# Nanobody design against a Microvirga DUF6455 protein

A tryptophan in a loop of the target, a DUF6455 family protein from an unclassified Microvirga, nestles among framework and CDR1 residues of the starting nanobody, while CDR2 lies against the target's helices. All structures and binding effects described here are computed, not measured.

Target sequence: MGSGSPKEPTLRARSWPRSRWVERQASLFGRMMERVGAQPGATARERFEGGFAAACRRCLACPNATDCGRWLEGGGAGEPPSFCANAAFLNRVRASGTA

Starting binder: QVQLVETGGGLVQAGGSLRLSCATSGFTSVIILMGWYRQAPGKERELVASIFSREVRIYADSVKGRFTISRDNAKNTISLEMNSLKPDDTAVYYCNIMEFNRGFRDNWGQGTQVTVSS

A model of the two together, with the target as the first chain:
Amino acid sequence: MGSGSPKEPTLRARSWPRSRWVERQASLFGRMMERVGAQPGATARERFEGGFAAACRRCLACPNATDCGRWLEGGGAGEPPSFCANAAFLNRVRASGTA
Amino acid sequence: QVQLVETGGGLVQAGGSLRLSCATSGFTSVIILMGWYRQAPGKERELVASIFSREVRIYADSVKGRFTISRDNAKNTISLEMNSLKPDDTAVYYCNIMEFNRGFRDNWGQGTQVTVSS
């Protein structure tokens, strides 16, 4: 006569992994958006190549993080800098916020 | 093997609120994007809200000020709090995460129906 209750499986909830590179690039992207006046917004109709996810992917692959950081530390604002792979995205988002 | 399970959908009157939740498991690399998309009949799927890493939240213009996306790292869940709901918010809502390793991999839930009656 065992009182065998069902074994509760040991659920090992794994925390979402972190990456310093990802967090740095995301911080740079967010700071850039603020400096150029690109209010957060997305359009599903332009998710193809011009959407937010594509912009984030471009920022993660960006070779210009050092230039980006220097531009921000130097007080850059207004138009996105020419080295930024997301300049078109940022300009589209900032323009939609001016009306 | 990533699994995304949405809950919290349902029928609600205009002006009401719902909270969607997405439980995530089975991921093997860093998750860089977490988001909610929606698709209404006859329309393309559109982004509703997304989080880039832990740093940047973005919302579709149509939901700004009414919807709030959040993440709970301890529970590995993504939530969407929806207030002041309108009939135009009626859609199937999908949870999405993007993993990043040597490339990008999108993962989608099966969706949960949100119906807002007038």

Numbering runs sequentially along each chain, with no antibody scheme, making that tryptophan W16. Each candidate is built from the parent, the best design so far.

## I32W and F104E

These mutations leave the nanobody a far weaker predicted binder. In the parent, I32 touches target V22 and L60, and F104 touches target R57 and L60. The tryptophan meets target C56 instead, the glutamate finds no steady partner, and the pose shifts, costing contacts with target W16 and P17. Either added bulk or charge could disturb the hydrophobic packing.

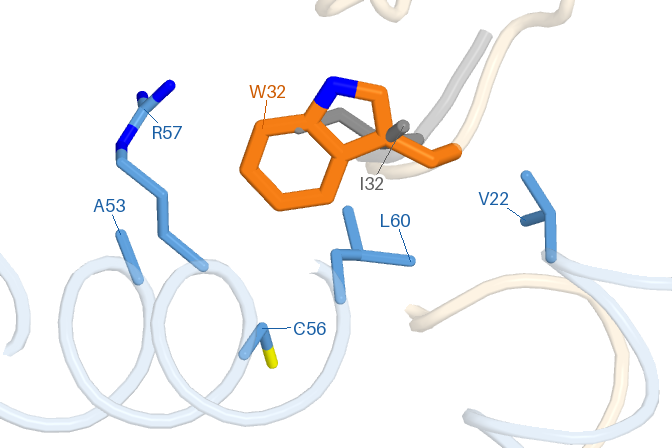
I32W near target V22, C56 and L60, with the old side chain gray, the new one orange and target residues blue. The close-ups each come from a single predicted structure, whose polar contacts are dashed; only those that persist from model to model count as bonds in the text.

## V56L and I58L

Compared with the parent, this candidate shows a loss of predicted affinity. Both CDR2 leucines still touch target F52, and L56 adds target F29, G30 and M33. However, L58 gives up target G41, and binder K64 loses its hydrogen bond to the target P40 backbone. The extra packing apparently fails to offset the losses.

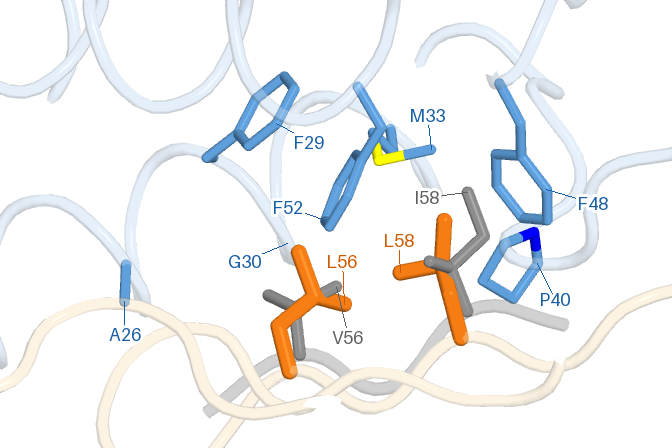
V56L and I58L near target F29, M33, P40 and F52.

## I31P and D106E

The prediction marks this pair as probably a much worse binder, with no reliable pose. Binder I31 had rested against target W16, while D106 had no steady partner. Proline restricts the backbone and may distort CDR1 beside the tryptophan.

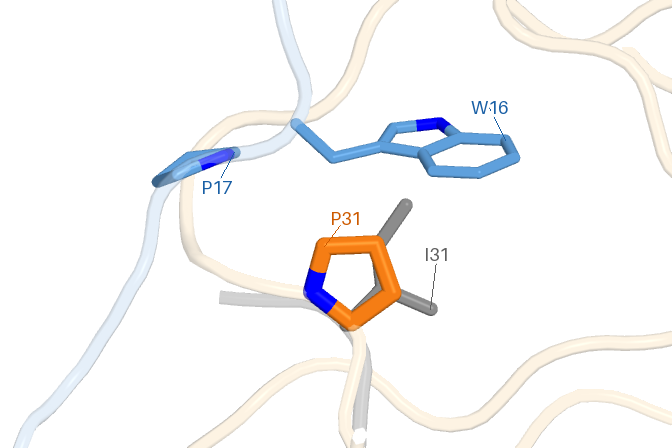
I31P beside target W16 and P17.

## F27Y and S53K

Modeling suggests that with these mutations the binder loses much of its affinity, and its placement becomes uncertain. The parent's F27 lies on target W16 and P17, and its S53 grazes target V22, E23 and A26. A long lysine may not fit against that helix, though the tyrosine could also contribute.

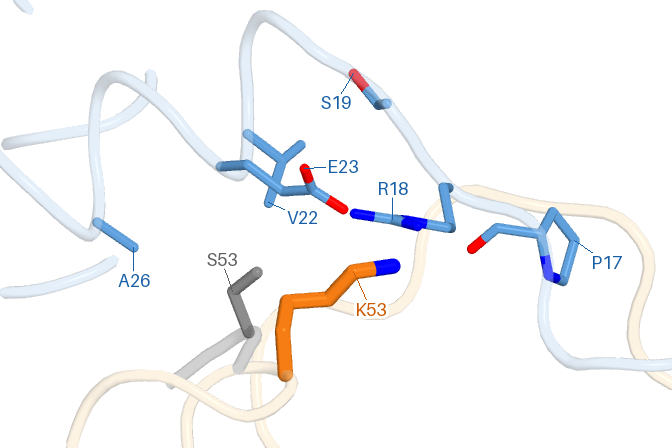
S53K near target V22, E23 and A26.

## F52V and R54W

If the binder acquires this pair, the complex is expected to be far less stable. No dependable pose emerges. Binder F52 had filled a hydrophobic patch of target A26, F29, F52, C56 and L60, which valine is probably too small to cover. Any relief from removing binder R54 near the like-charged target R18 does not rescue the candidate.

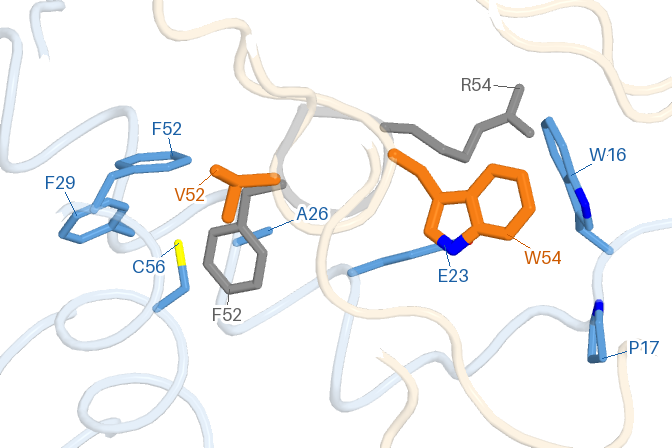
F52V and R54W near target E23, A26, F29 and F52.

## I58F and D106E

These mutations make the nanobody a stronger predicted binder, and both carry forward. Binder position 58 keeps target P40 and trades G41 and F52 for M33 and Q39. Where binder D106 had no steady contact, the longer E106 forms a salt bridge with target R47. The broad ring, the charge pair or both may explain the gain.

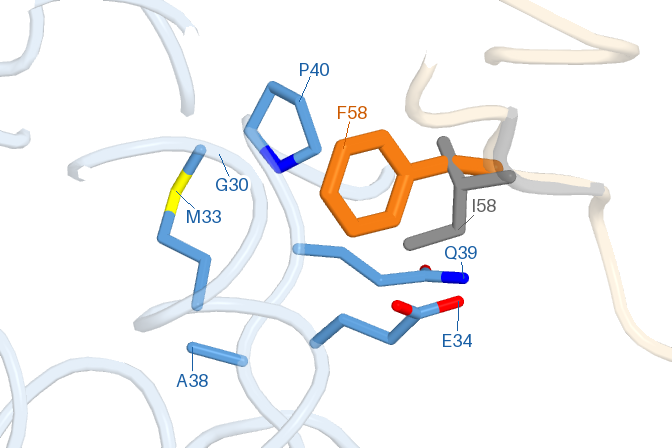
I58F near target M33, Q39 and P40.

## R54E and Y59R

Against the new parent, this candidate shows a large loss of computed affinity. Binder R54 had touched target E23 near R18, and binder Y59 had brushed target Q39. Neither replacement holds a contact, and the pose moves. Reversing the charge near target R18 thus produces no salt bridge.

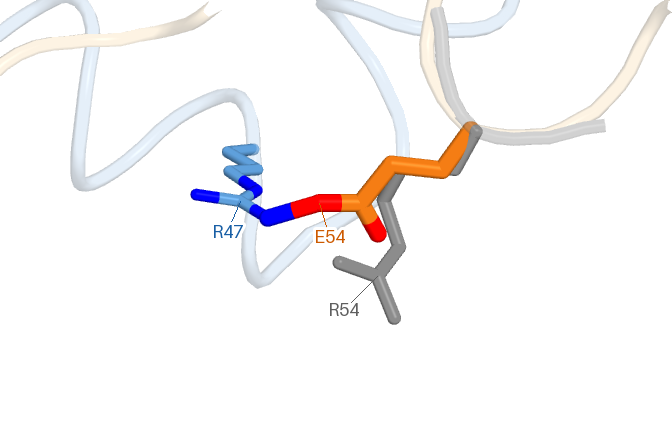
R54E shown with target R47.

## F58I and M98A

This pair is predicted to be a much worse binder, with a shifted pose. The restored isoleucine keeps target P40 but exchanges M33 and Q39 for F48 and F52. The alanine loses the methionine's contact with target F52. Shrinking two hydrophobic side chains together plausibly leaves the interface underfilled.

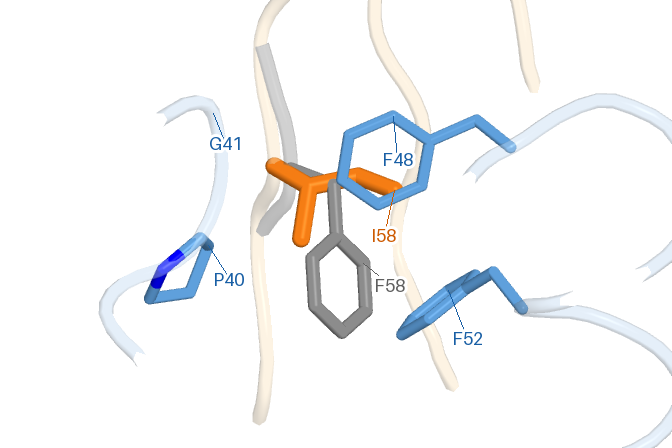
F58I near target P40, F48 and F52.

## N96D and E106W

Modeling indicates that the binder loses affinity with these mutations. The parent holds target R47 through a hydrogen bond from N96 and a salt bridge from E106, and both disappear. Binder D96 finds no steady partner despite its charge, while W106 leans on target F48, seemingly a poor exchange for the polar contacts.

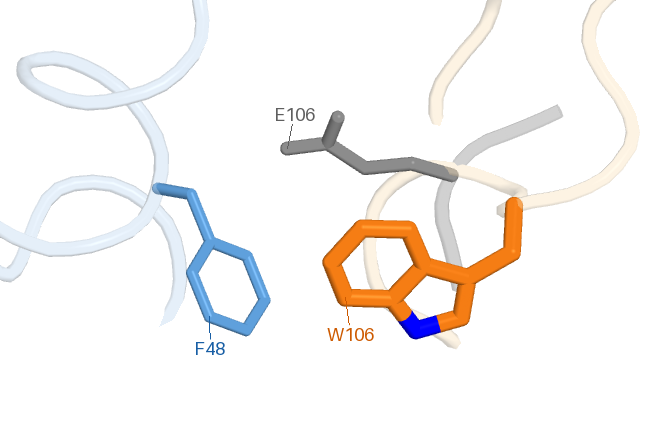
E106W beside target F48.

## F52Y and S53D

With this pair in the binder, the complex is expected to be far less stable, and no trustworthy pose remains. The parent's F52 sits among target A26, F29, G30, M33, F52 and C56, and its S53 donates a hydrogen bond to the target E23 backbone. A hydroxyl may suit that nonpolar pocket poorly, and aspartate would put a negative charge near the target's glutamate.

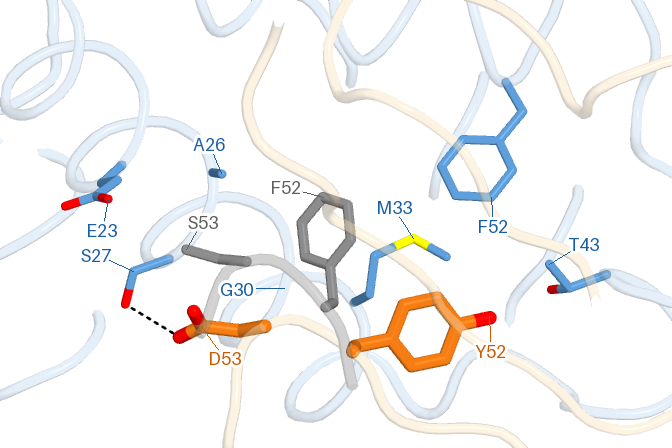
F52Y and S53D near target E23, A26, M33 and F52.

## F27L and N96W

These mutations leave a weaker binder in the prediction. Leucine preserves the contacts with target W16 and P17. Binder W96 lies against target R47 without asparagine's hydrogen bond, and binder F52 loses target C56. The missing bond is a plausible cause, although it is not tested alone.

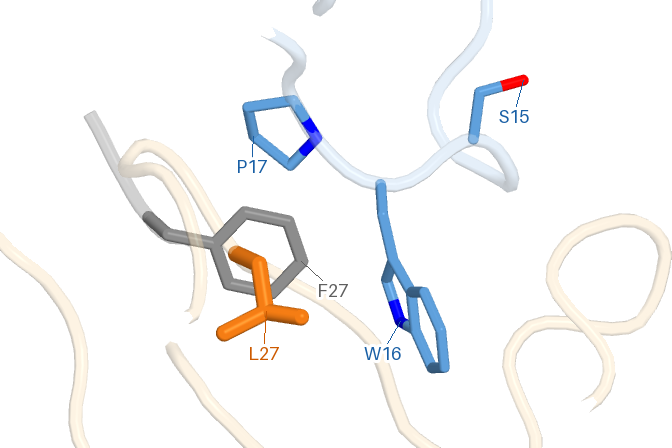
F27L beside target S15, W16 and P17.

## S53N and F58Y

Relative to the parent, this candidate shows a steep drop in predicted affinity and cannot be placed reliably. Binder S53 had bonded to the target E23 backbone beside A26 and S27, and binder F58 had covered target M33, Q39 and P40. Both replacements are modestly larger, suggesting little spare room at one or both sites.

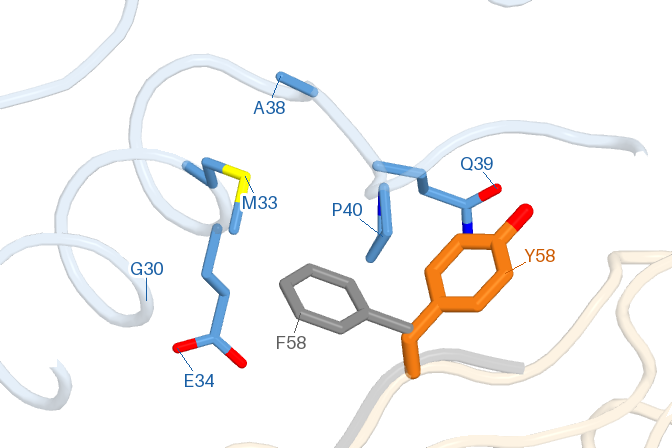
F58Y near target M33, Q39 and P40.

## R54G and V56T

The prediction rates this pair as probably a better binder, and it becomes the parent. Glycine only grazes target S27, giving up arginine's packing with E23 but removing a positive charge near target R18. Threonine keeps valine's contacts with target G30 and E34, and binder F58 now also reaches E34. Less repulsion, or a more polar neighbor for that glutamate, may help.

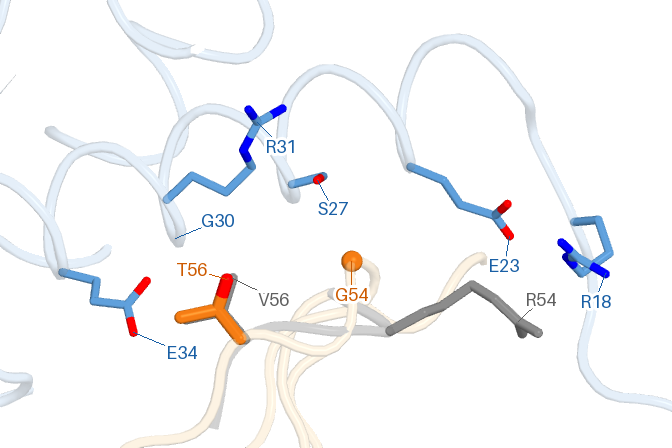
R54G and V56T near target R18, S27, G30 and E34.

## T28N and L33P

Modeling suggests that the binder loses a great deal of affinity here, with no convincing pose. Binder T28 had only skimmed target P17, whereas L33 had pressed against target R47 and F52. Proline could both remove that packing and disrupt the backbone at the end of CDR1.

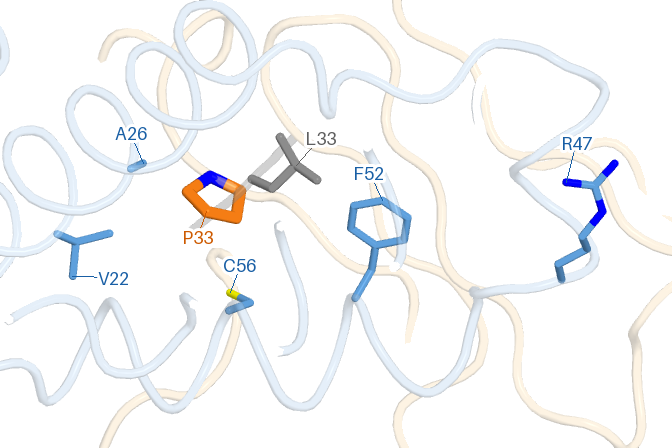
L33P near target R47, F52 and C56.

## S29K and S53G

Should the binder acquire these mutations, the complex is predicted to be much less stable. Lysine loses serine's faint contact with target P17, while glycine keeps light contact with target E23, A26 and S27. The pose shifts, and binder T24 and I31 let go of target W16. The small local changes do not explain that movement.

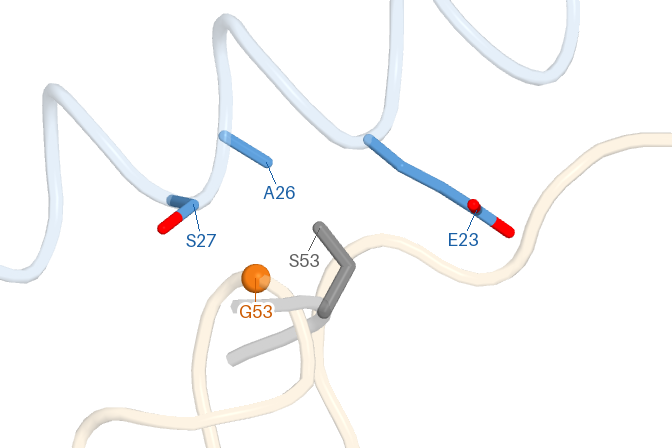
S53G beside target E23, A26 and S27.

## F27I and F100S

These mutations leave the nanobody about equally good in predicted binding, so the parent stays. Binder I27 keeps target P17 and adds W16. Binder S100 merely brushes target L60, where phenylalanine had packed, and the salt bridge from E106 to target R47 is lost. Gains and losses may cancel.

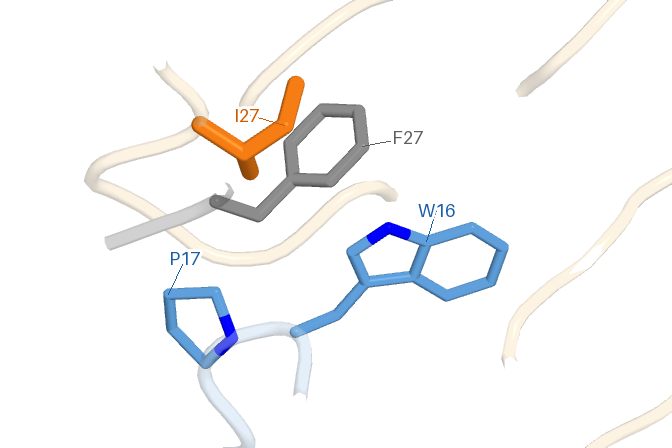
F27I beside target W16 and P17.

## S53D and G54I

Compared with the parent, this candidate shows a large loss of modeled affinity and has no reliable pose. The parent's S53 and G54 sit lightly on the target helix around S27. Aspartate may be repelled by nearby target E23, and isoleucine may crowd or strain the CDR2 turn.

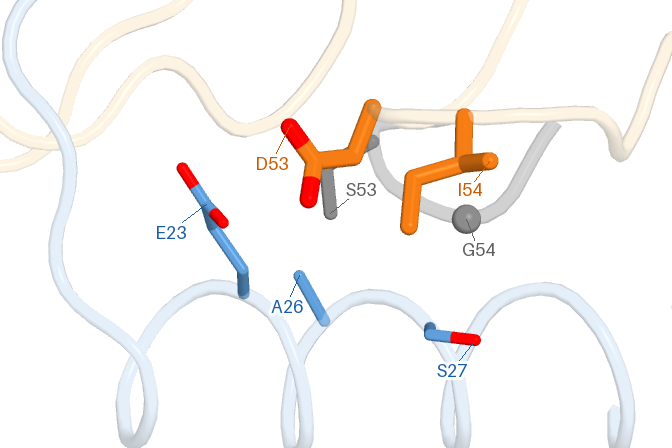
S53D and G54I near target E23, A26 and S27.

## S29G and L33Y

This pair is predicted to be a better binder, and both mutations are kept. Glycine, like serine, only skims target P17. Tyrosine retains leucine's contacts with target R47 and F52 and extends to P40, which binder F52 now touches too. The larger ring may fill this region better, though added CDR1 flexibility could contribute.

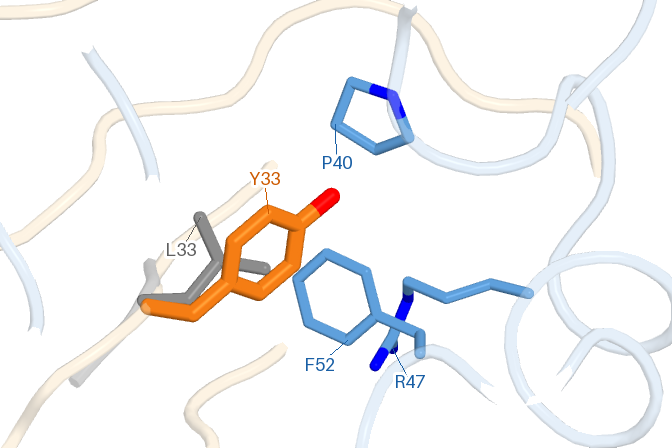
L33Y near target P40, R47 and F52.

## What the target wants from a binder

The best design carries S29G, L33Y, R54G, V56T, I58F and D106E, and is predicted to bind far better than the start, with a confidently modeled interface.

Final binder: QVQLVETGGGLVQAGGSLRLSCATSGFTGVIIYMGWYRQAPGKERELVASIFSGETRFYADSVKGRFTISRDNAKNTISLEMNSLKPDDTAVYYCNIMEFNRGFRENWGQGTQVTVSS

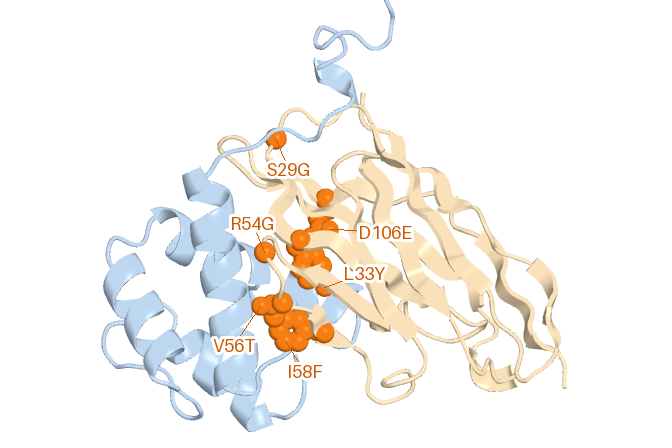
The whole final complex, with the target pale blue, the binder pale orange and side chains that differ from the start as orange spheres.

Because the mutations come in pairs, preferences at single positions are inferences. The predictions favor aromatic side chains at binder Y33, F52 and F58, covering the largely hydrophobic surface around target F29, M33, P40 and F52. They also favor polar partners for target R47: a hydrogen bond from binder N96 and a salt bridge from E106.

Target W16 stays enclosed by binder I31, M34, R71 and N73, with hydrogen bonds from T24 and N76. Hydrophobic binder M98 and F104 cover the target helix from F52 to L60. In CDR2, the favored residues are small: serine at 53, glycine at 54 and threonine at 56.

The predictions disfavor candidates that put proline in CDR1, replace binder F52 or S53, strip the hydrophobic side chain from binder position 98 or 104, or swap a polar partner of target R47 for tryptophan.